# Reshaping a nanobody against a NifU N-terminal domain protein

The starting design is a 117-residue nanobody that sits against a largely helical face of its target, a NIF system FeS cluster assembly NifU N-terminal domain-containing protein from candidate-phyla bacteria. Every structure and binding outcome here is predicted, and none is measured.

Target sequence: MMDLYAENIMDHYKNPRFKGSLSKKSVSVTQKEANHSCGDIMEIDLEIHDENLKNIAWRGEGCAISQSAMSILLEEIKNLPVSEILKLKKEDTYKMLGVPISARRSKCATLSLLTLKNAILKYQNKNLLHFVDILE

Starting nanobody: QLQLVESGGGLVQAGGSMRLSCAASGSGREYGGGWHRQAPGKQRELVAAIRRVPTYYDDSVKGRFTISRDNTKNTVYLQMNSLKVEDTAVYYCAREVSTQGGSLTYWGQGTQVTVSS

The predicted pose of the binder on its target:
Amino acid sequence: MMDLYAENIMDHYKNPRFKGSLSKKSVSVTQKEANHSCGDIMEIDLEIHDENLKNIAWRGEGCAISQSAMSILLEEIKNLPVSEILKLKKEDTYKMLGVPISARRSKCATLSLLTLKNAILKYQNKNLLHFVDILE
Amino acid sequence: QLQLVESGGGLVQAGGSMRLSCAASGSGREYGGGWHRQAPGKQRELVAAIRRVPTYYDDSVKGRFTISRDNTKNTVYLQMNSLKVEDTAVYYCAREVSTQGGSLTYWGQGTQVTVSS
Repeated sequence: MMDLYAENIMDHYKNPRFKGSLSKKSVSVTQKEANHSCGDIMEIDLEIHDENLKNIAWRGEGCAISQSAMSILLEEIKNLPVSEILKLKKEDTYKMLGVPISARRSKCATLSLLTLKNAILKYQNKNLLHFVDILE
Repeated sequence: QLQLVESGGGLVQAGGSMRLSCAASGSGREYGGGWHRQAPGKQRELVAAIRRVPTYYDDSVKGRFTISRDNTKNTVYLQMNSLKVEDTAVYYCAREVSTQGGSLTYWGQGTQVTVSS
């Protein structure tokens, strides 16, 4: 069990899904978030049509957990309506990773979710979340 | 590579129930399963999905349809209750595999569901 989840994390770290940038013609929204505790940075481009993500691209710097979490998250949610994505919680991110996440690592594990949700919220002209809104 | 065998389907009266099955064989890092449907003259639409995230249902089927997975049989099921004429469509199983080159979706052959009034 642990070896299978560790292999999945390594695969997504070494072969990240959706990494890159969208063209300016197709981008609906760009959002950048940072975990100031460790210097991790994430930026995401979304192309949103109605309730659906048509295209996704992301880039950033960070530890294996933060990078793999973004890759895994985006693979899991790419076909969901944005309203369902906004309902995701930190526990969903931990479940996707499949390994224990300590309190110390919680921001690394959830930077992906914060960035994704805030991109959608920015597109909808709504108030953005902070880590406290995801971790509490 | 996954090989999919869909079963179930057919004709049912409105208010009835039906269960679709999608058994998979083969190998791959499977991470998701789902059911789509396509009614005549319409685009294929996602009906239900089961992954590590919470289960998804389209609003038109919430409370009536249940998607489930039996890992020992590597089979995804769609239980359809309180069927309506509007549920008439070809239903397609979709199974999703993560690869180093990206995601691949394997589709079933399609199963006709016809709901008569």

Numbering runs sequentially along each chain, without an antibody scheme. In the nanobody's CDR2, Arg51, Arg52 and Val53 gather around target Glu76, while Tyr56 rests on target Leu80, Pro81 and Glu84. Tyr31 of CDR1 lies against target Glu75, and CDR3 hydrogen-bonds to target Arg17, Glu75, Lys78 and Asn79.

Each design makes swaps in the template, meaning the best nanobody so far, and is compared with it.

## Design 1: Tyr57Ala/Gly102Asp

Tyr57 in CDR2 has no steady target contact, and Gly102 in CDR3 only grazes target Arg17. Swapping both is predicted to be severely damaging. No reliable pose emerges, and the old contacts do not explain why. The loops may need the tyrosine's support or the glycine's backbone freedom.

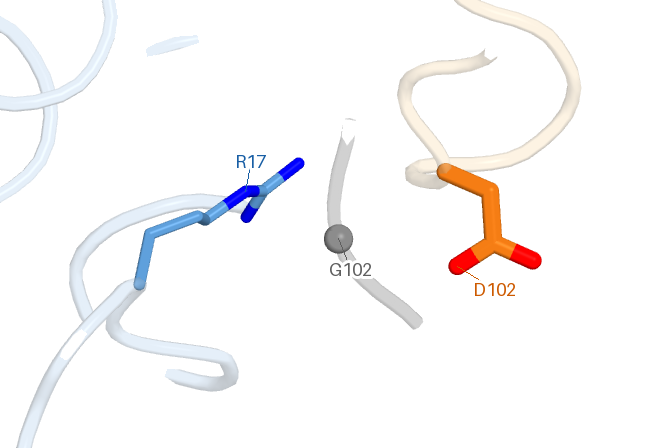
Gly102Asp is overlaid on the template's pose near target Arg17, with the old residue gray, the new one orange and target residues blue. Dashes in these pictures mark polar contacts in a single prediction; the description keeps to bonds found in a majority of the models.

## Design 2: Glu96Gly/Leu104Ile

Both swaps lie in CDR3, where Glu96 hydrogen-bonds to target Asn79 and Leu104 makes no lasting contact. Predicted affinity falls sharply, and the nanobody cannot be placed with confidence. Glycine may loosen the loop's base, or the beta-branched isoleucine may distort the loop.

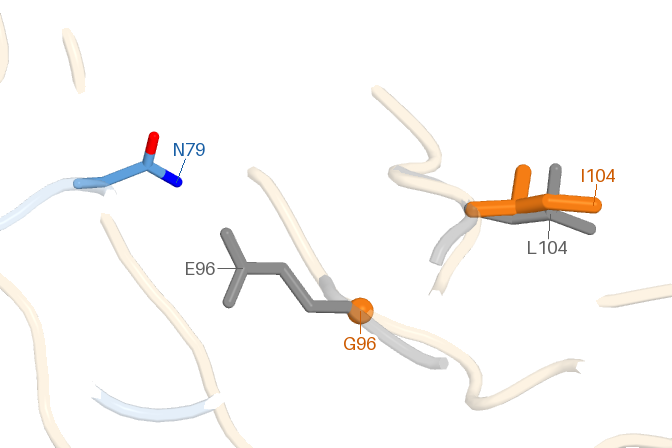
Glu96Gly/Leu104Ile is overlaid on the template's pose with target Asn79.

## Design 3: Glu96Leu/Gln100Pro

Glu96, the partner of target Asn79, now becomes leucine, while proline replaces CDR3's Gln100, which leans on target Asn15. This design is predicted to bind better and becomes the template.

Leu96 has no steady contact, and Pro100 still meets target Asn15. Target Lys78 loses its hydrogen bond to binder Tyr31 but gains bonds to binder Arg51 and Thr105. Proline may stiffen the loop usefully, although neither swap can be credited alone.

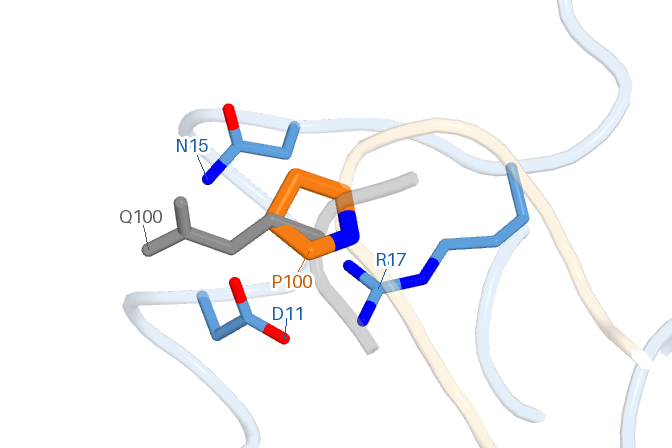
Gln100Pro is shown with target Asp11, Asn15 and Arg17.

## Design 4: Val53Met/Tyr56Lys

In CDR2, Val53 touches target Leu88 and Met96, and its backbone bonds to target Glu76. Tyr56 covers target Leu80, Pro81 and Glu84. With both replaced, predicted binding is greatly reduced, leaving no dependable pose. Methionine may be too long for valine's space, or charged lysine a poor substitute for a ring on a partly nonpolar patch.

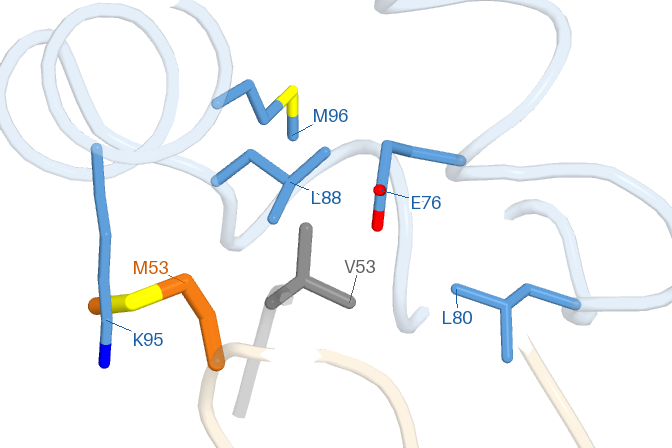
Val53Met is overlaid on the template's pose among target Glu76, Leu88 and Met96.

## Design 5: Arg52His/Val53Asn

Arg52 holds target Glu76 through a salt bridge, packing and a backbone hydrogen bond, while Val53 supplies nonpolar contact with target Leu88 and Met96. The double swap is predicted to bind far worse. No convincing complex forms, plausibly because histidine lacks arginine's reach and dependable charge, or because asparagine puts a polar amide against hydrophobic side chains.

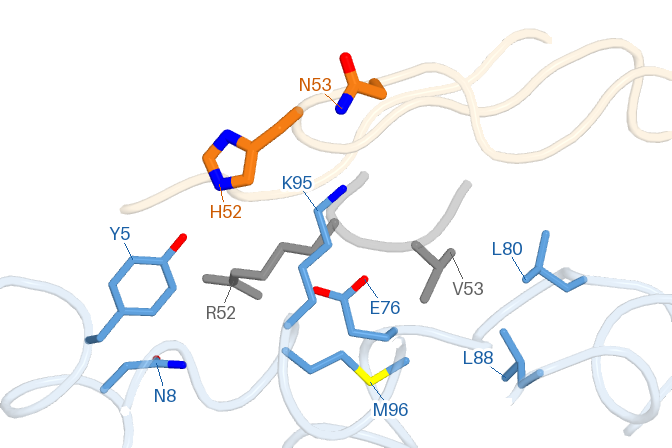
Arg52His/Val53Asn is overlaid on the template's pose near target Glu76, Leu88 and Met96.

## Design 6: Arg51Leu

Arg51 in CDR2 hydrogen-bonds to the backbone of target Glu76 and Lys78 and lies against target Leu80. With leucine here, predicted affinity falls, so the template keeps arginine.

Leu51 touches target Glu76 and Leu80, but its side chain cannot form hydrogen bonds. Binder Arg52 gains a salt bridge to target Glu75, while binder Thr105 loses its bond to target Lys78. In this template, the gains apparently do not cover the losses.

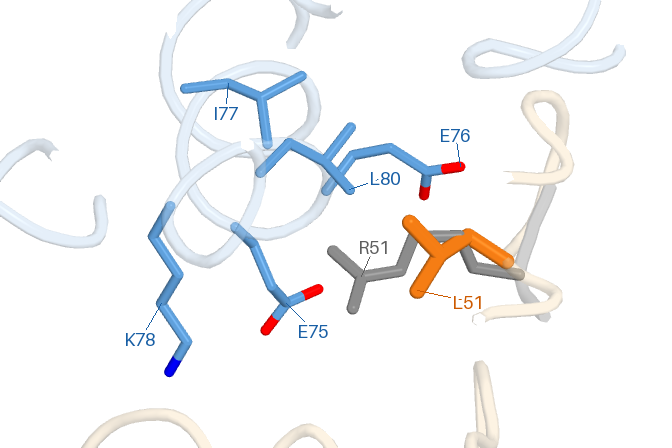
Arg51Leu is shown with target Glu76, Lys78 and Leu80.

## Design 7: Pro54Ala/Thr105Asp

Pro54 in CDR2 just brushes target Asp92, and Thr105 in CDR3 hydrogen-bonds to target Lys78. Predicted binding is greatly improved, and both swaps enter the template.

Ala54 has the backbone NH that proline lacks, and its backbone now bonds to target Glu76. Asp105 forms a salt bridge with target Lys78. Binder Arg52 also gains contact with target Ile72 and a salt bridge to target Glu75. Both swaps make chemical sense, but their contributions cannot be separated.

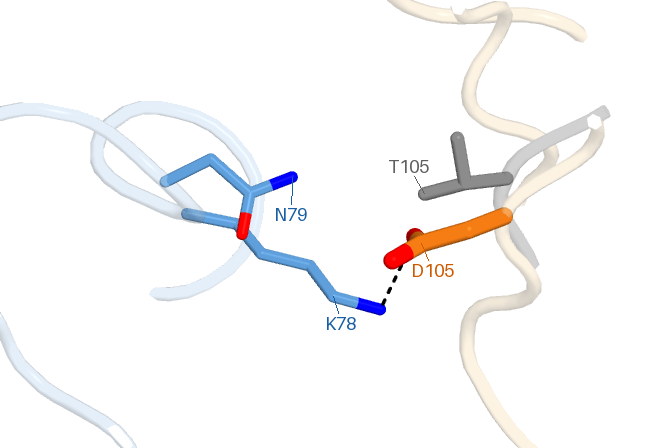
Thr105Asp is shown with target Lys78 and Asn79.

## Design 8: Ser98Arg

Ser98 in CDR3 hydrogen-bonds to both target Arg17 and Glu75. Arginine is predicted to be tolerated, with no clear gain, so the template stays as it is.

Arg98 forms a salt bridge with target Glu75 but brings its positive charge close to target Arg17. The pose shifts, and binder Arg52 loses its own bridge to that glutamate. These effects probably about cancel.

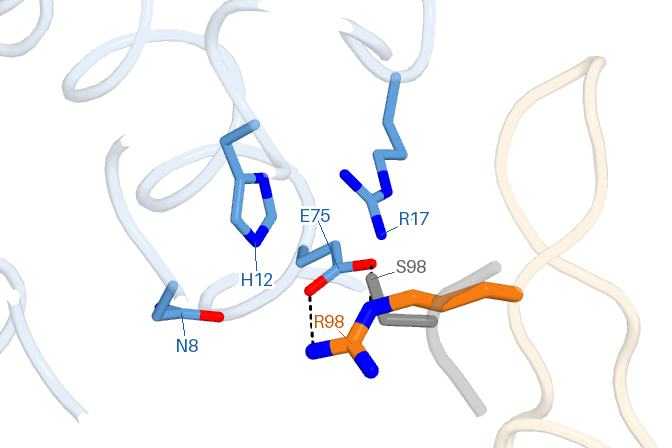
Ser98Arg is shown with target Asn8, His12, Arg17 and Glu75.

## Design 9: Arg51Gly/Leu96Glu

Arg51 bonds to the backbone of target Glu76 and Lys78, whereas Leu96 only skims target Lys78 and Asn79. Together the swaps are predicted to be very damaging, and the pose becomes uncertain. Because the starting design docks with Glu96, suspicion falls mainly on the glycine, though this pair cannot settle the matter.

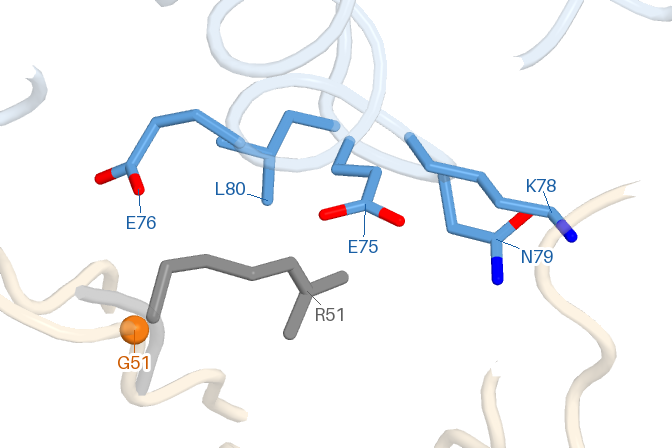
Arg51Gly is overlaid on the template's pose near target Glu76, Lys78 and Leu80.

## Design 10: Tyr31Phe/Ser98Gly

Each swap removes a hydroxyl, one from Tyr31, which rests on target Glu75, and one from Ser98, which links target Arg17 and Glu75. The design is predicted to bind worse.

Phe31 preserves the ring contact, but Gly98 hardly reaches either partner. Binder Thr99 and Ser103 also lose their hydrogen bonds to target Arg17 and Glu75, respectively. Ser98 may help organize this network, though the ring swap could contribute too.

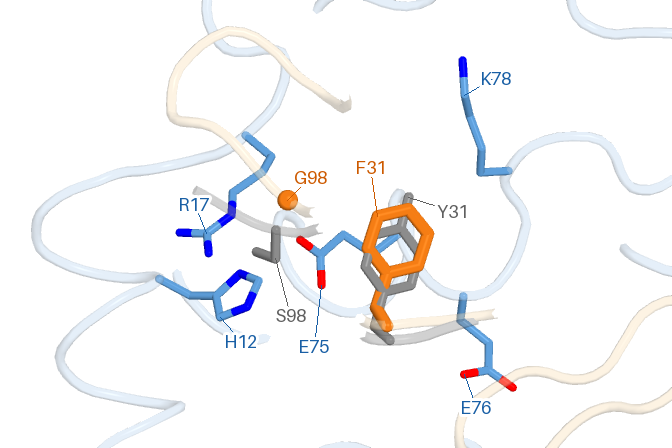
Tyr31Phe/Ser98Gly is shown with target Arg17, Glu75 and Lys78.

## Design 11: Arg51Gly

This time Arg51, with its bonds to the backbone of target Glu76 and Lys78, is the only residue replaced. Predicted affinity falls steeply, and no trustworthy pose remains. Glycine alone is thus enough to cause a loss like that of design 9, probably because it removes packing and hydrogen bonds together while loosening CDR2.

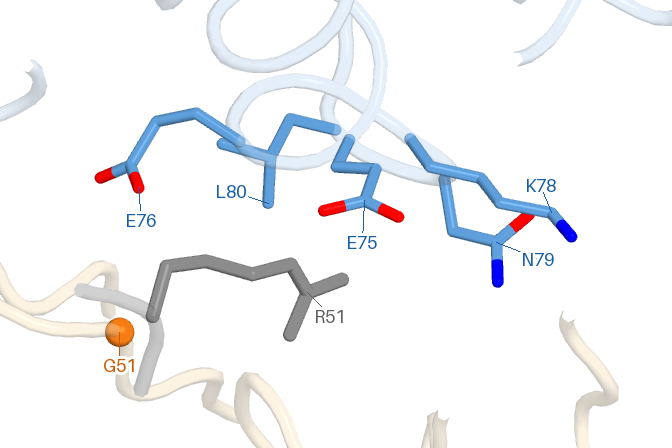
Arg51Gly alone is overlaid on the template's pose beside target Glu76, Lys78 and Leu80.

## Design 12: Ser103Leu

Ser103 in CDR3 sits against target Phe18 and hydrogen-bonds to target Glu75. The leucine variant is predicted to bind much worse.

Leu103 touches target Arg17, Phe18, Glu75 and Lys78, but the hydrogen bond is gone. Broader contact need not help: a bulky nonpolar group probably crowds these charged residues and screens them from water without offering a polar partner.

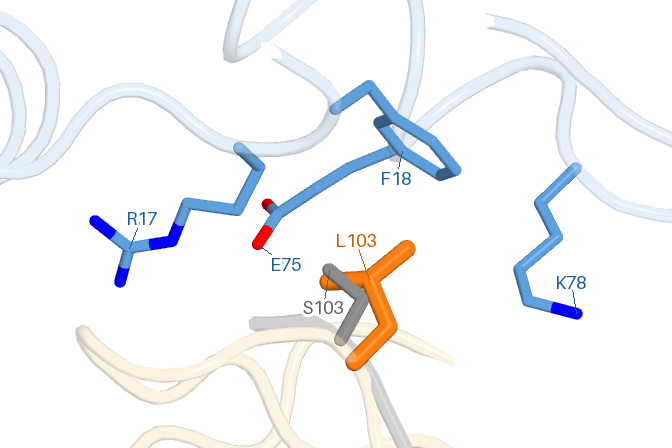
Ser103Leu is shown with target Arg17, Phe18, Glu75 and Lys78.

## Design 13: Arg51Leu

The swap from design 6 recurs in a template that now carries Ala54 and Asp105. Arg51 still bonds to the backbone of target Glu76 and Lys78. Predicted affinity rises, and Leu51 joins the template.

Leucine again lies against target Glu76 and Leu80, but now no contacts are lost elsewhere. The anchors added in design 7 may make arginine's hydrogen bonds dispensable, while leucine provides packing that glycine cannot. A swap's predicted effect can reverse when its surroundings change.

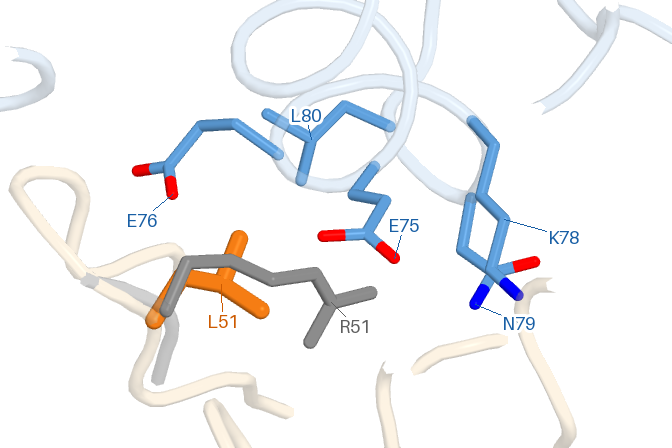
Arg51Leu is shown among target Glu75, Glu76, Lys78, Asn79 and Leu80.

## Design 14: Ala54Leu

Ala54 engages target Glu76 through a backbone hydrogen bond. Enlarging it to leucine is predicted to be advantageous, and this design becomes the template.

Leu54 keeps that bond and adds packing against target Glu76 and Leu88, although binder Val53 no longer packs against the glutamate. The likely benefit is extra nonpolar contact with the backbone anchor intact.

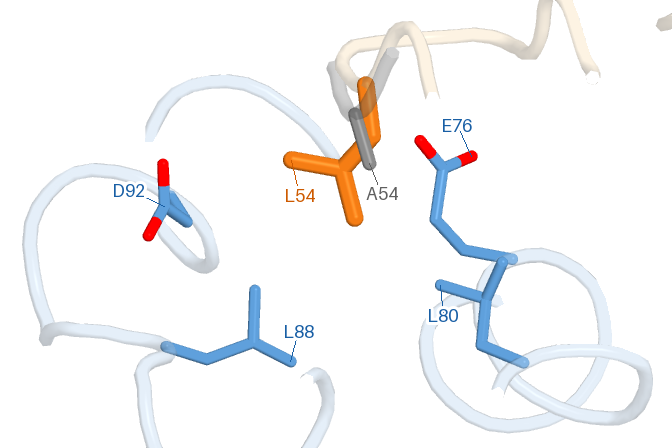
Ala54Leu is shown with target Glu76, Leu80, Leu88 and Asp92.

## Design 15: Tyr31Asp/Ser98Tyr

Tyr31 rests on target Glu75 and bonds to its backbone, while Ser98 bonds to target Arg17 and Glu75. After both swaps, predicted binding is strongly reduced.

Asp31 makes no steady contact, and Tyr98 touches target Glu75 without serine's hydrogen bonds. Some contacts appear elsewhere, but binder Arg52 loses its salt bridge to target Glu75. Aspartate may be repelled by this acidic patch, or the new ring may displace CDR3.

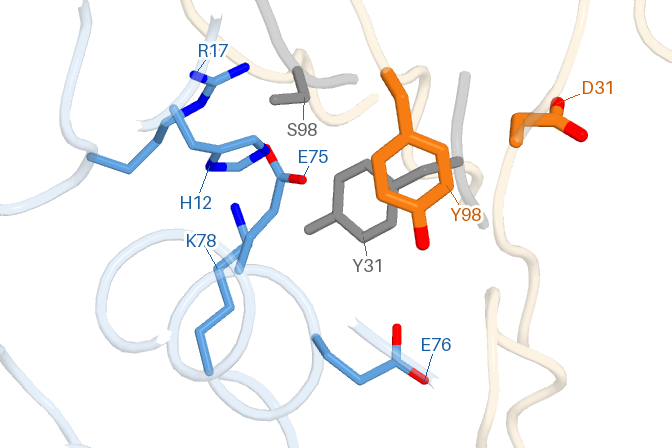
Tyr31Asp/Ser98Tyr is shown with target His12, Arg17, Glu75 and Glu76.

## Design 16: Leu96Gln/Leu104Glu

These CDR3 leucines sit at the interface's edge, Leu96 lightly touching target Asn79 and Leu104 target Lys78. Predicted binding is essentially unchanged, and the template is retained. Both new side chains remain marginal, and Glu104 forms no salt bridge with target Lys78, which may be why the opposite charge brings no evident benefit.

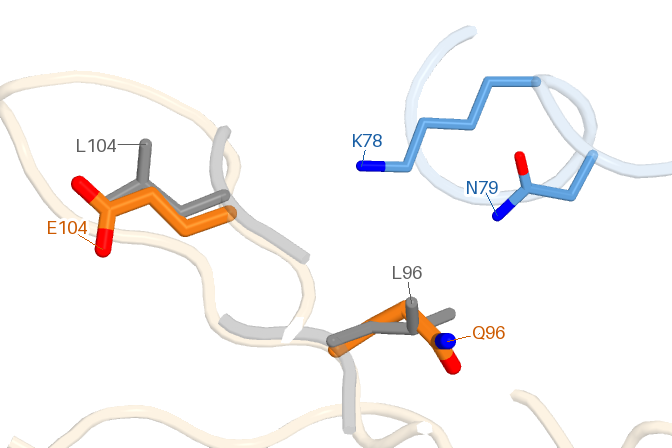
Leu96Gln/Leu104Glu is shown with target Lys78 and Asn79.

## The final design: Arg51Leu/Pro54Leu/Glu96Leu/Gln100Pro/Thr105Asp

Design 14 is the best overall. Its interface is modelled confidently, and it is predicted to bind far better than the starting nanobody.

Final sequence: QLQLVESGGGLVQAGGSMRLSCAASGSGREYGGGWHRQAPGKQRELVAAILRVLTYYDDSVKGRFTISRDNTKNTVYLQMNSLKVEDTAVYYCARLVSTPGGSLDYWGQGTQVTVSS

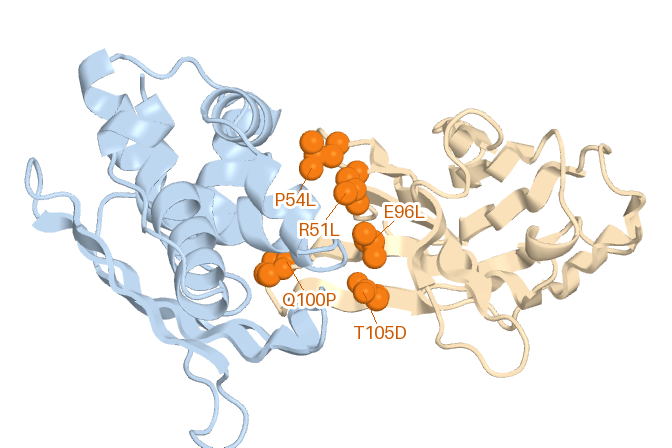
The final complex is shown with the target pale blue, the nanobody pale orange and the side chains that differ from the start as orange spheres.

## What this target wants from a binder

The predictions favor a CDR2 whose backbone at positions 52 to 54 hydrogen-bonds to target Glu76, which argues against proline at 54. Around this anchor, they favor nonpolar or aromatic side chains: binder Leu51 on target Leu80, Val53 on target Lys95 and Met96, Leu54 on target Leu88, and Tyr56 on target Leu80 and Pro81. Leucine at 51 helps only in the template that already carries Pro54Ala/Thr105Asp.

The charged part of the site calls for matching partners: binder Arg52 for target Glu75, and binder Asp105 for target Lys78. The favored designs also keep a ring at binder position 31 and small hydrogen-bonding serines at 98 and 103 around target Glu75. Binder positions 96 and 104 appear more permissive.

The predictions disfavor glycine at binder position 51 and a bulky hydrophobic residue at 103. Paired swaps suggest, less firmly, avoiding acid at 31, glycine or tyrosine at 98, a polar residue at 53, lysine at 56, and adding or removing glycines in CDR3.